# Binder substitutions against an A-factor biosynthesis hotdog domain-containing protein

Target, an A-factor biosynthesis hotdog domain-containing protein: MTEPAPAASAASSRLVVGDRFADFAAAVGADSFTALVRALDAGDLDHVHGPVHVVAGQGIGDYEADHLRDAIERRGLTDRVVVRHTAAATARRHDLHKAREDNVLVAGLTRIDDETYEAQLRVHDHNELLVDVQDRVHVQGMVAIEAARQMFLAVTERYYTSRWPQQRYYIVLNSLNTSFTNFLFPVAATLRLTVTRADLTEPSRLAFGVTVQVEQAGRVAARVDADFAAFAPGLLEDKELRRAKHAAAAVADAALTTA

Starting minibinder: MSESFTVTISPEDFGGDTKATMEISLQKLPDGMTESVHVVRDADGREFSFRITMPGLTRDEAIQFGLAIFRRFFVFSDS

Predicted starting complex, target first:
Amino acid sequence: MTEPAPAASAASSRLVVGDRFADFAAAVGADSFTALVRALDAGDLDHVHGPVHVVAGQGIGDYEADHLRDAIERRGLTDRVVVRHTAAATARRHDLHKAREDNVLVAGLTRIDDETYEAQLRVHDHNELLVDVQDRVHVQGMVAIEAARQMFLAVTERYYTSRWPQQRYYIVLNSLNTSFTNFLFPVAATLRLTVTRADLTEPSRLAFGVTVQVEQAGRVAARVDADFAAFAPGLLEDKELRRAKHAAAAVADAALTTA
Amino acid sequence: MSESFTVTISPEDFGGDTKATMEISLQKLPDGMTESVHVVRDADGREFSFRITMPGLTRDEAIQFGLAIFRRFFVFSDS
């Protein structure tokens, strides 16, 4: 049974989550995507009076948001029912080393100050980390760890290695410490990254320490501390560069003696 | 109380003959959390560590987190 929108003379809100999280929706009295579309098409929201804000949680991407907006328009409700969905632009797949957009977990990356960055957690309904997971109420801990990984890769690429744009950098992880202190639910969550150490004195090897927190409803669900380096093999280390120069000189000298 | 055990990581995870080992230490902490410390050593002598702290972390969960993290984080380029 789809839960109807509250009848109200004032503004109200209701949460919609992806069908992957339907058990969460049932537990808290929210809607799954399919259930809300059915309720709209059945006319269950036709007599709401004040604004209803349909707040998108996890599993609601651009397709789902557009589908909901179309359903709202078909019922003549655009003046009273509004979808609140943050557009999920958008760390690029390349920056996150992911082949599929469905696996991108970081949206809306912004710099807050010299050492602090924020983004929104975006869990697509078809994210590969969710394929074999039976828990349809929580966002799994490995999602938080992967989101932290994507976060520090995106920050490193966009705000640090971008200073050497001709170089291709590779990340080498030295340590990763994770603590889970609260459950993570399929609602809005913030990724907050703090750079705790940055050593940029050697462009061939940049060294970082970061803390990434997954925050939701005023609480920290997970904290990930990472220590890593960004390595640019195209800026040969002094030793390798000296060896390369010696080999080139040796070949050039041999050519002169034969010419 | 703590326990320690070793998991051998398949050479196929490193693209060939190369093995890595993952030493896992589980420890209960005073606040009811359980901490697992994972140290991975590869054939080249590189070492990195990671740690998971959560309530009720079991041996099987520590192994599964360890393998999943290693697969996603440690292999940045194939040999």

All structures were computer models, and every effect on binding was predicted from them rather than measured.

## The helix end and the pairing strand

Step 1 combined R72F, in the binder's helix, with F76V, in the following loop, and scored level with the parent, here the starting design. Binder R72 had packed on target L129 and made a backbone-involving hydrogen bond to R149, but lay near the like-charged target K98. Phenylalanine lost the bond and the charge, and packed on target L129 and E146. Binder position 76 gave up packing on target V172 and only grazed H97. Gains and losses may have cancelled, and neither substitution was kept.

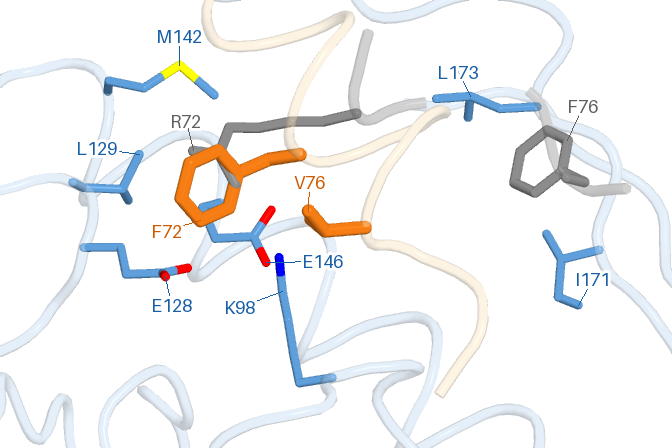
R72F and F76V near target K98, L129, E146 and L173, with old side chains in gray, new ones in orange and target residues in blue. Dashes in these pictures mark polar contacts in a single prediction; the text goes by what most predictions agree on, which may be fewer bonds.

In step 2, M54L, in the binder's fourth strand, was predicted to be severely damaging. Methionine had packed on target F180, whereas the leucine variant could not be placed reliably on the target. Both residues are hydrophobic, so shape probably mattered: a flexible, unbranched chain may fit against the ring where a branched one cannot.

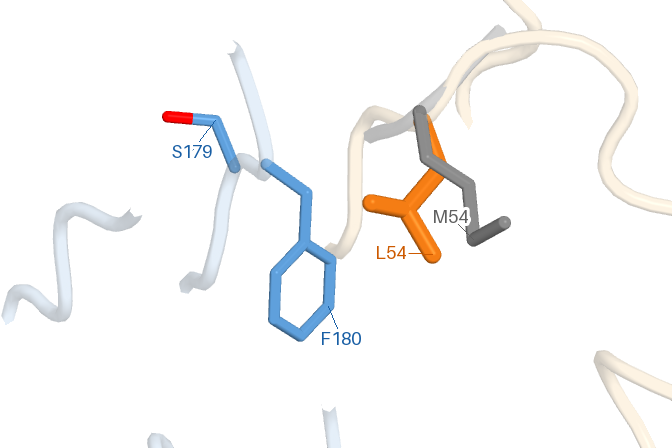
M54L beside target S179 and F180, with the variant laid onto the parent's pose.

Step 3 introduced F48D and R51E into the same strand, and the modelled interface deteriorated sharply. Binder F48 had packed on target L173 and N174. Binder R51 had packed on target N177 and formed backbone hydrogen bonds with L176 and T178, pairing the two proteins strand to strand. No dependable pose remained. Lost aromatic packing, charge reversal or aspartate's poor fit to strands could each have contributed.

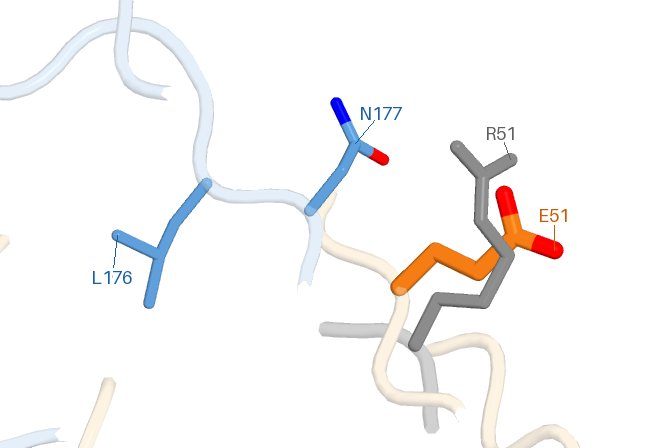
R51E beside target L176 and N177.

F48E alone, in step 4, was predicted to be tolerated, though it brought no gain and was not kept. Glutamate only brushed target L173, and binder S49 lost its backbone bond with target L176. The ring at binder position 48 therefore seemed dispensable. This cast suspicion on R51E in step 3, although aspartate need not behave like glutamate.

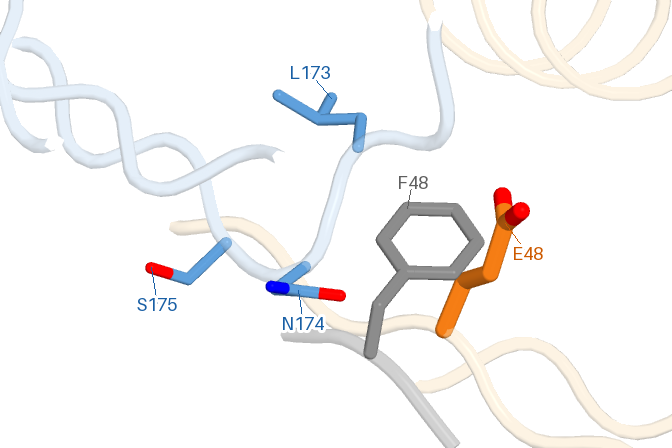
F48E beside target L173, N174 and S175.

## The helix face and the F180 patch

Step 5 paired I69K with R72M in the binder's helix and scored far below the parent. Binder I69 had rested on the hydrophobic target residues M142, I145 and L176, and the variant yielded no credible pose. Burying a lysine there was the likelier cause, since binder R72 had been replaced without net cost in step 1, but neither substitution was tested alone.

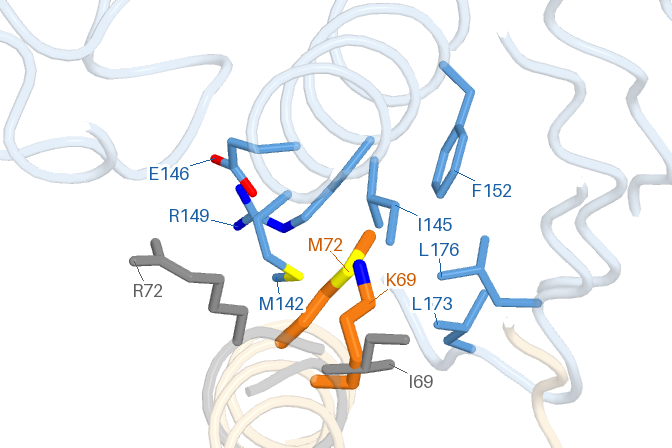
I69K and R72M near target M142, I145, E146, R149 and L176.

The predicted effect of P55F with R72P, in step 6, was strongly negative. Binder P55, in the loop after the strand, had made only glancing contact with target F180, while binder R72 had reached target L129 and R149. The variant's placement was uncertain. Proline lacks the backbone NH that a helix uses and may have distorted it, though replacing the loop proline could also have been costly.

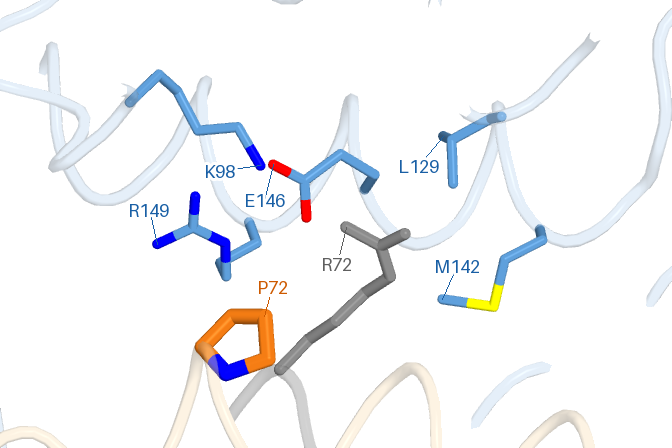
R72P near target K98, L129, M142, E146 and R149.

Step 7 combined M54L with A68S and underperformed badly in silico. Binder M54 had packed on target F180 and the helix residue A68 on target M142, and the variant had no trustworthy pose. Because M54L alone had produced a similarly large drop, the effect of the more polar serine could not be judged.

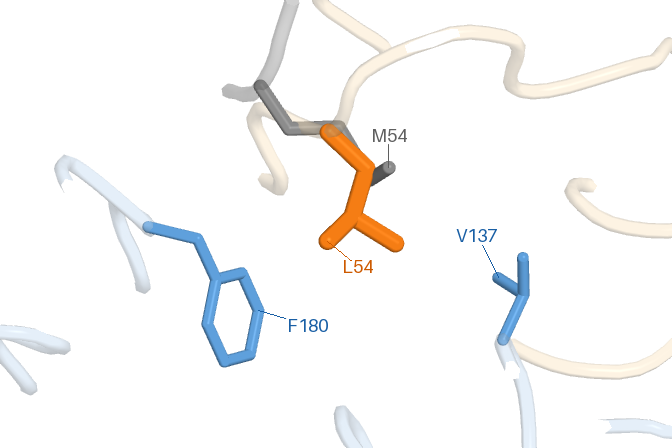
M54L beside target V137 and F180.

## The strand pairing and surrounding loops

With S49R and R51K in step 8, the modelled interface improved. Binder position 49 kept its backbone bond with target L176 and added one with N174. Binder K51 preserved the arginine's pairing with target L176 and T178 and its packing on N177, and gained a backbone-involving hydrogen bond to N177. The benefit plausibly came from more extensive strand pairing, although it could not be assigned to either substitution. Both were carried forward in the new parent.

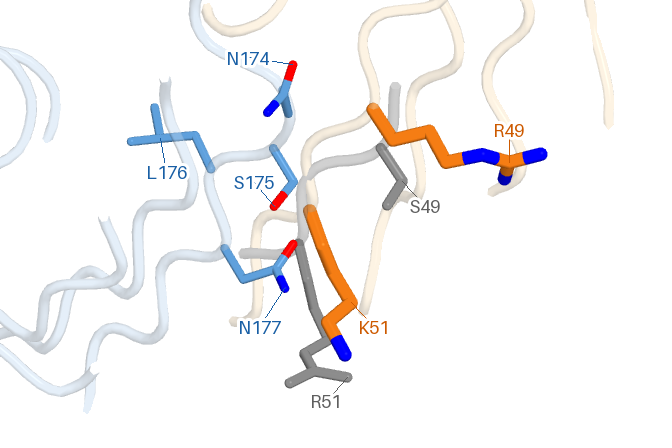
S49R and R51K along target N174, S175, L176 and N177.

Step 9, M33D in the binder's third strand, was predicted to be neutral. Methionine had only skimmed target F180, and aspartate made no lasting contact, so there was apparently little to lose. The parent was retained.

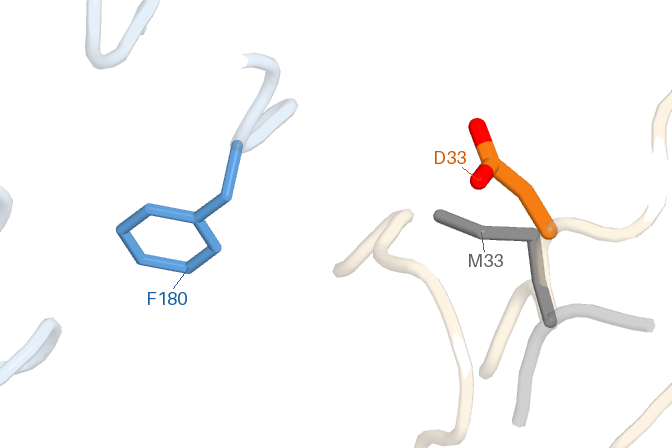
M33D near target F180.

In step 10, K51L with I69M scored below the parent. Binder L51 retained the lysine's contacts with target L176, N177 and T178, and binder M69 still packed on target M142, I145 and L176. The binder shifted on the target, but the contacts did not explain the decline or show which substitution caused it.

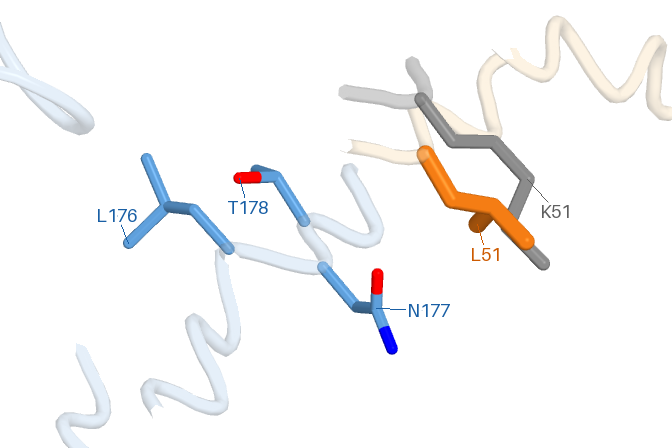
K51L beside target L176, N177 and T178.

Step 11 brought F50L in the strand and S77N in the binder's terminal loop, and performed much like the parent in silico. Leucine packed on target L176 as phenylalanine had, suggesting that no ring was needed, and binder position 77 had no persistent contact either way. Binder R72 gained packing on target M142, while K51 lost its hydrogen bond to target N177. The pair was not kept.

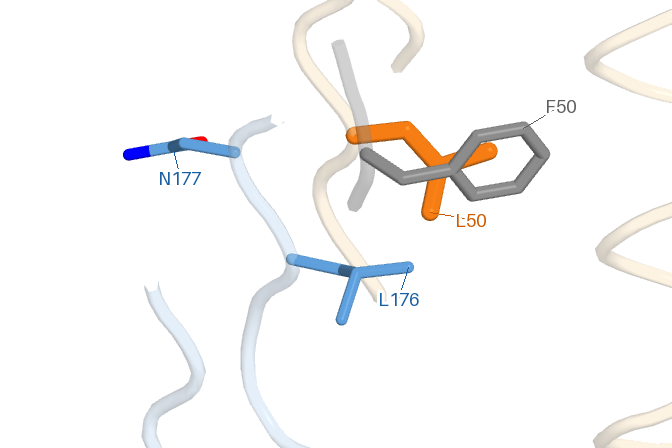
F50L beside target L176 and N177.

D78E, in step 12, left predicted binding essentially unchanged. Neither acidic side chain engaged the target steadily from this loop position. Binder F76 picked up packing on target I171 without evident benefit, and the parent stayed in place.

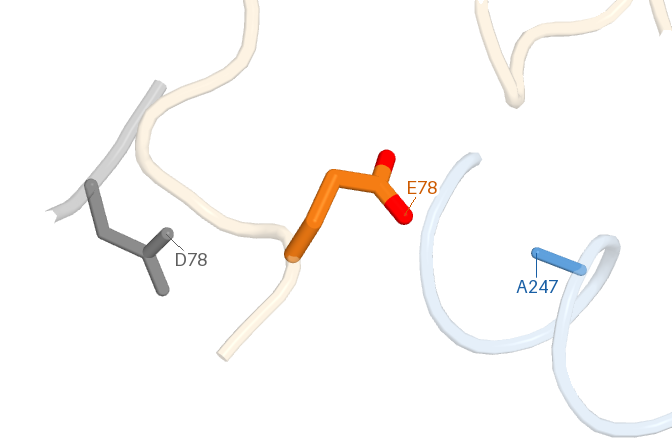
D78E with target A247, the old binder laid onto the new pose.

## Aromatic side chains on both sides of the interface

Step 13 made F48L and F50M in the binder's strand, and the variant outperformed the parent in silico. Binder F48 had by then spanned target L173 through L176, whereas leucine packed only on L173. Binder F50 had packed on target L176, while methionine lightly touched L176 and N177. The pose moved, and binder R72 left target L129. Reduced packing did not account for the gain, though slimmer side chains may have let the binder settle differently. This variant became the parent.

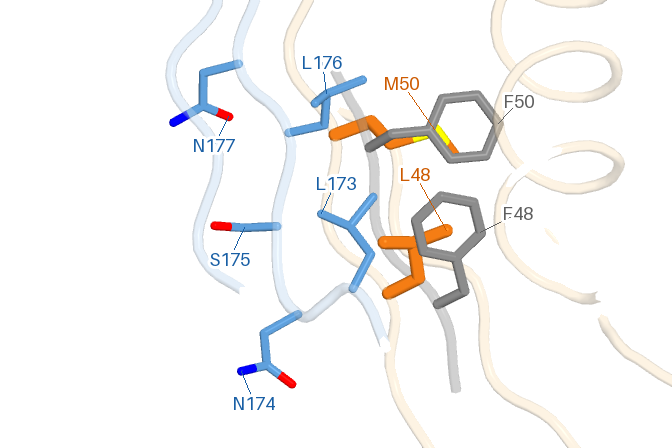
F48L and F50M along target L173 through N177.

The predicted effect of F65H, in the binder's helix in step 14, was negative. Phenylalanine had packed on target G141, M142, I145 and F180, linking a target helix and strand. Histidine held no stable contact, and the pose shifted, with binder R49 gaining packing on target S175. The smaller, more polar ring probably suited this hydrophobic patch poorly.

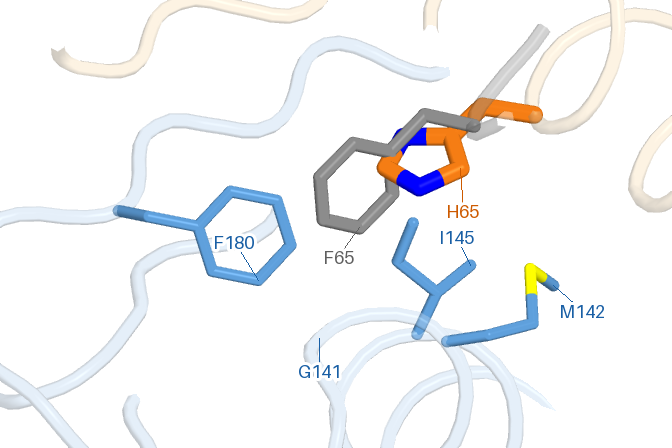
F65H near target G141, M142, I145 and F180.

Step 15 combined the reversion L48F with F76D and scored about the same as the parent. Binder F48 again extended from target L173 to L176, while position 76 lost its packing on target R149, L153 and I171, and the pose changed. The effects may have offset each other, or both may have been small. Neither substitution was kept.

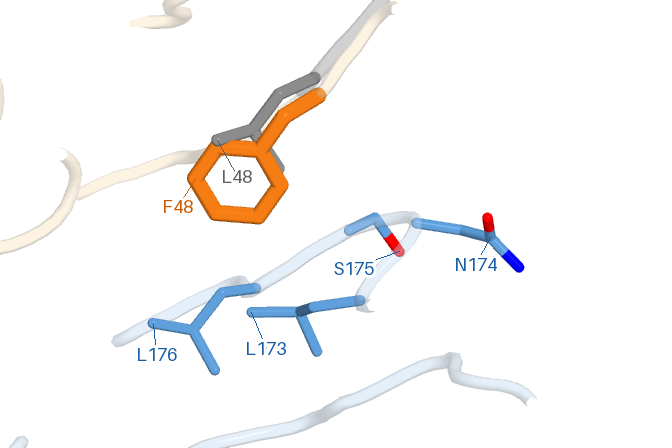
L48F along target L173, N174, S175 and L176.

In step 16, F73A, just after the binder's helix, was predicted to be advantageous. Phenylalanine had packed on target R149, F152, L173 and L176, and alanine retained only L173. As the binder repositioned, its L48 gained target N174 and its F65 lost target G141. The ring may have hindered a better overall fit, although the contacts alone did not establish this. F73A was carried forward.

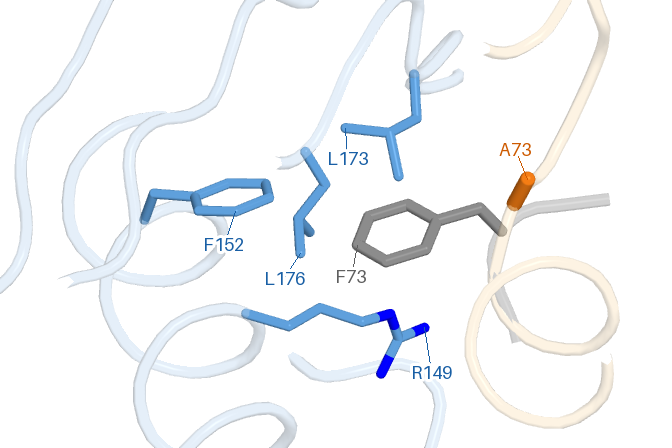
F73A near target R149, F152, L173 and L176.

Step 17, M33R with T53I in the binder's strands, left the modelled interface about as favorable as before. Where methionine had grazed target F180, arginine hydrogen-bonded to target S179 and the F180 backbone. Binder I53, like threonine, paired with target T178 and F180 and packed on S179. Binder V75 gained target L153, and binder F65 regained G141 but lost F180, which may have offset the new bonds. The parent was retained.

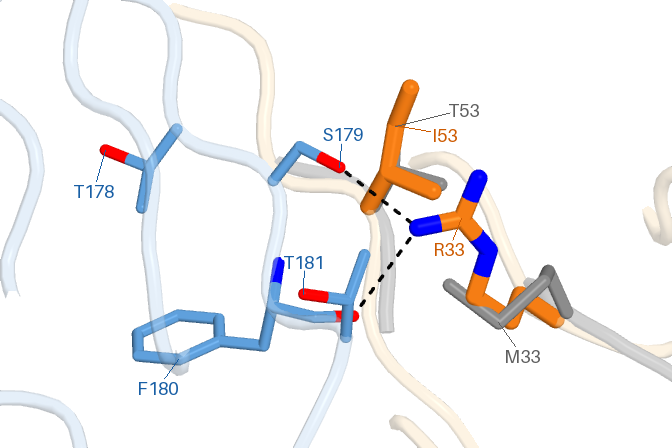
M33R and T53I near target T178, S179, F180 and T181.

## The whole interface

The best design came from step 16 and carried F48L, S49R, F50M, R51K and F73A. It scored far above the starting design, with a confidently predicted interface.

Final minibinder: MSESFTVTISPEDFGGDTKATMEISLQKLPDGMTESVHVVRDADGRELRMKITMPGLTRDEAIQFGLAIFRRAFVFSDS

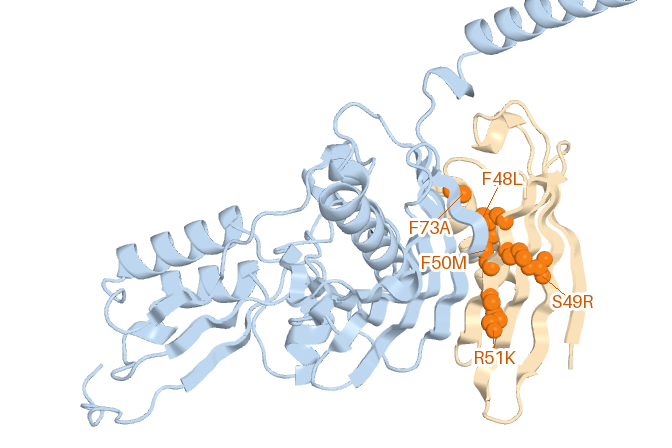
The final complex, with the target in pale blue, the binder in pale orange and side chains that differ from the start as orange spheres.

The predictions favored a binder strand paired by backbone bonds with target N174, L176, T178 and F180, through binder positions 49, 51 and 53. Arginine at 49 with lysine at 51 suited this pairing, and 53 accepted threonine or isoleucine.

They also favored hydrophobic cover for target M142, I145, L176 and F180, supplied by binder I52, M54, F65, A68 and I69. Methionine was preferred to leucine at 54, and phenylalanine to histidine at 65. Binder R72 ended in a salt bridge with target E146, despite the nearby positive charges of target K98 and R149, and binder F74 packed on target Y170.

More contact was not always better in the models: leucine at binder position 48 with methionine at 50, and alanine at 73, outperformed phenylalanines. Changes involving binder positions 33 and 76 through 78 made little difference. The predictions argued most directly against M54L and F65H, and, on evidence from paired substitutions only, against glutamate at binder position 51, lysine at 69 and proline at 72.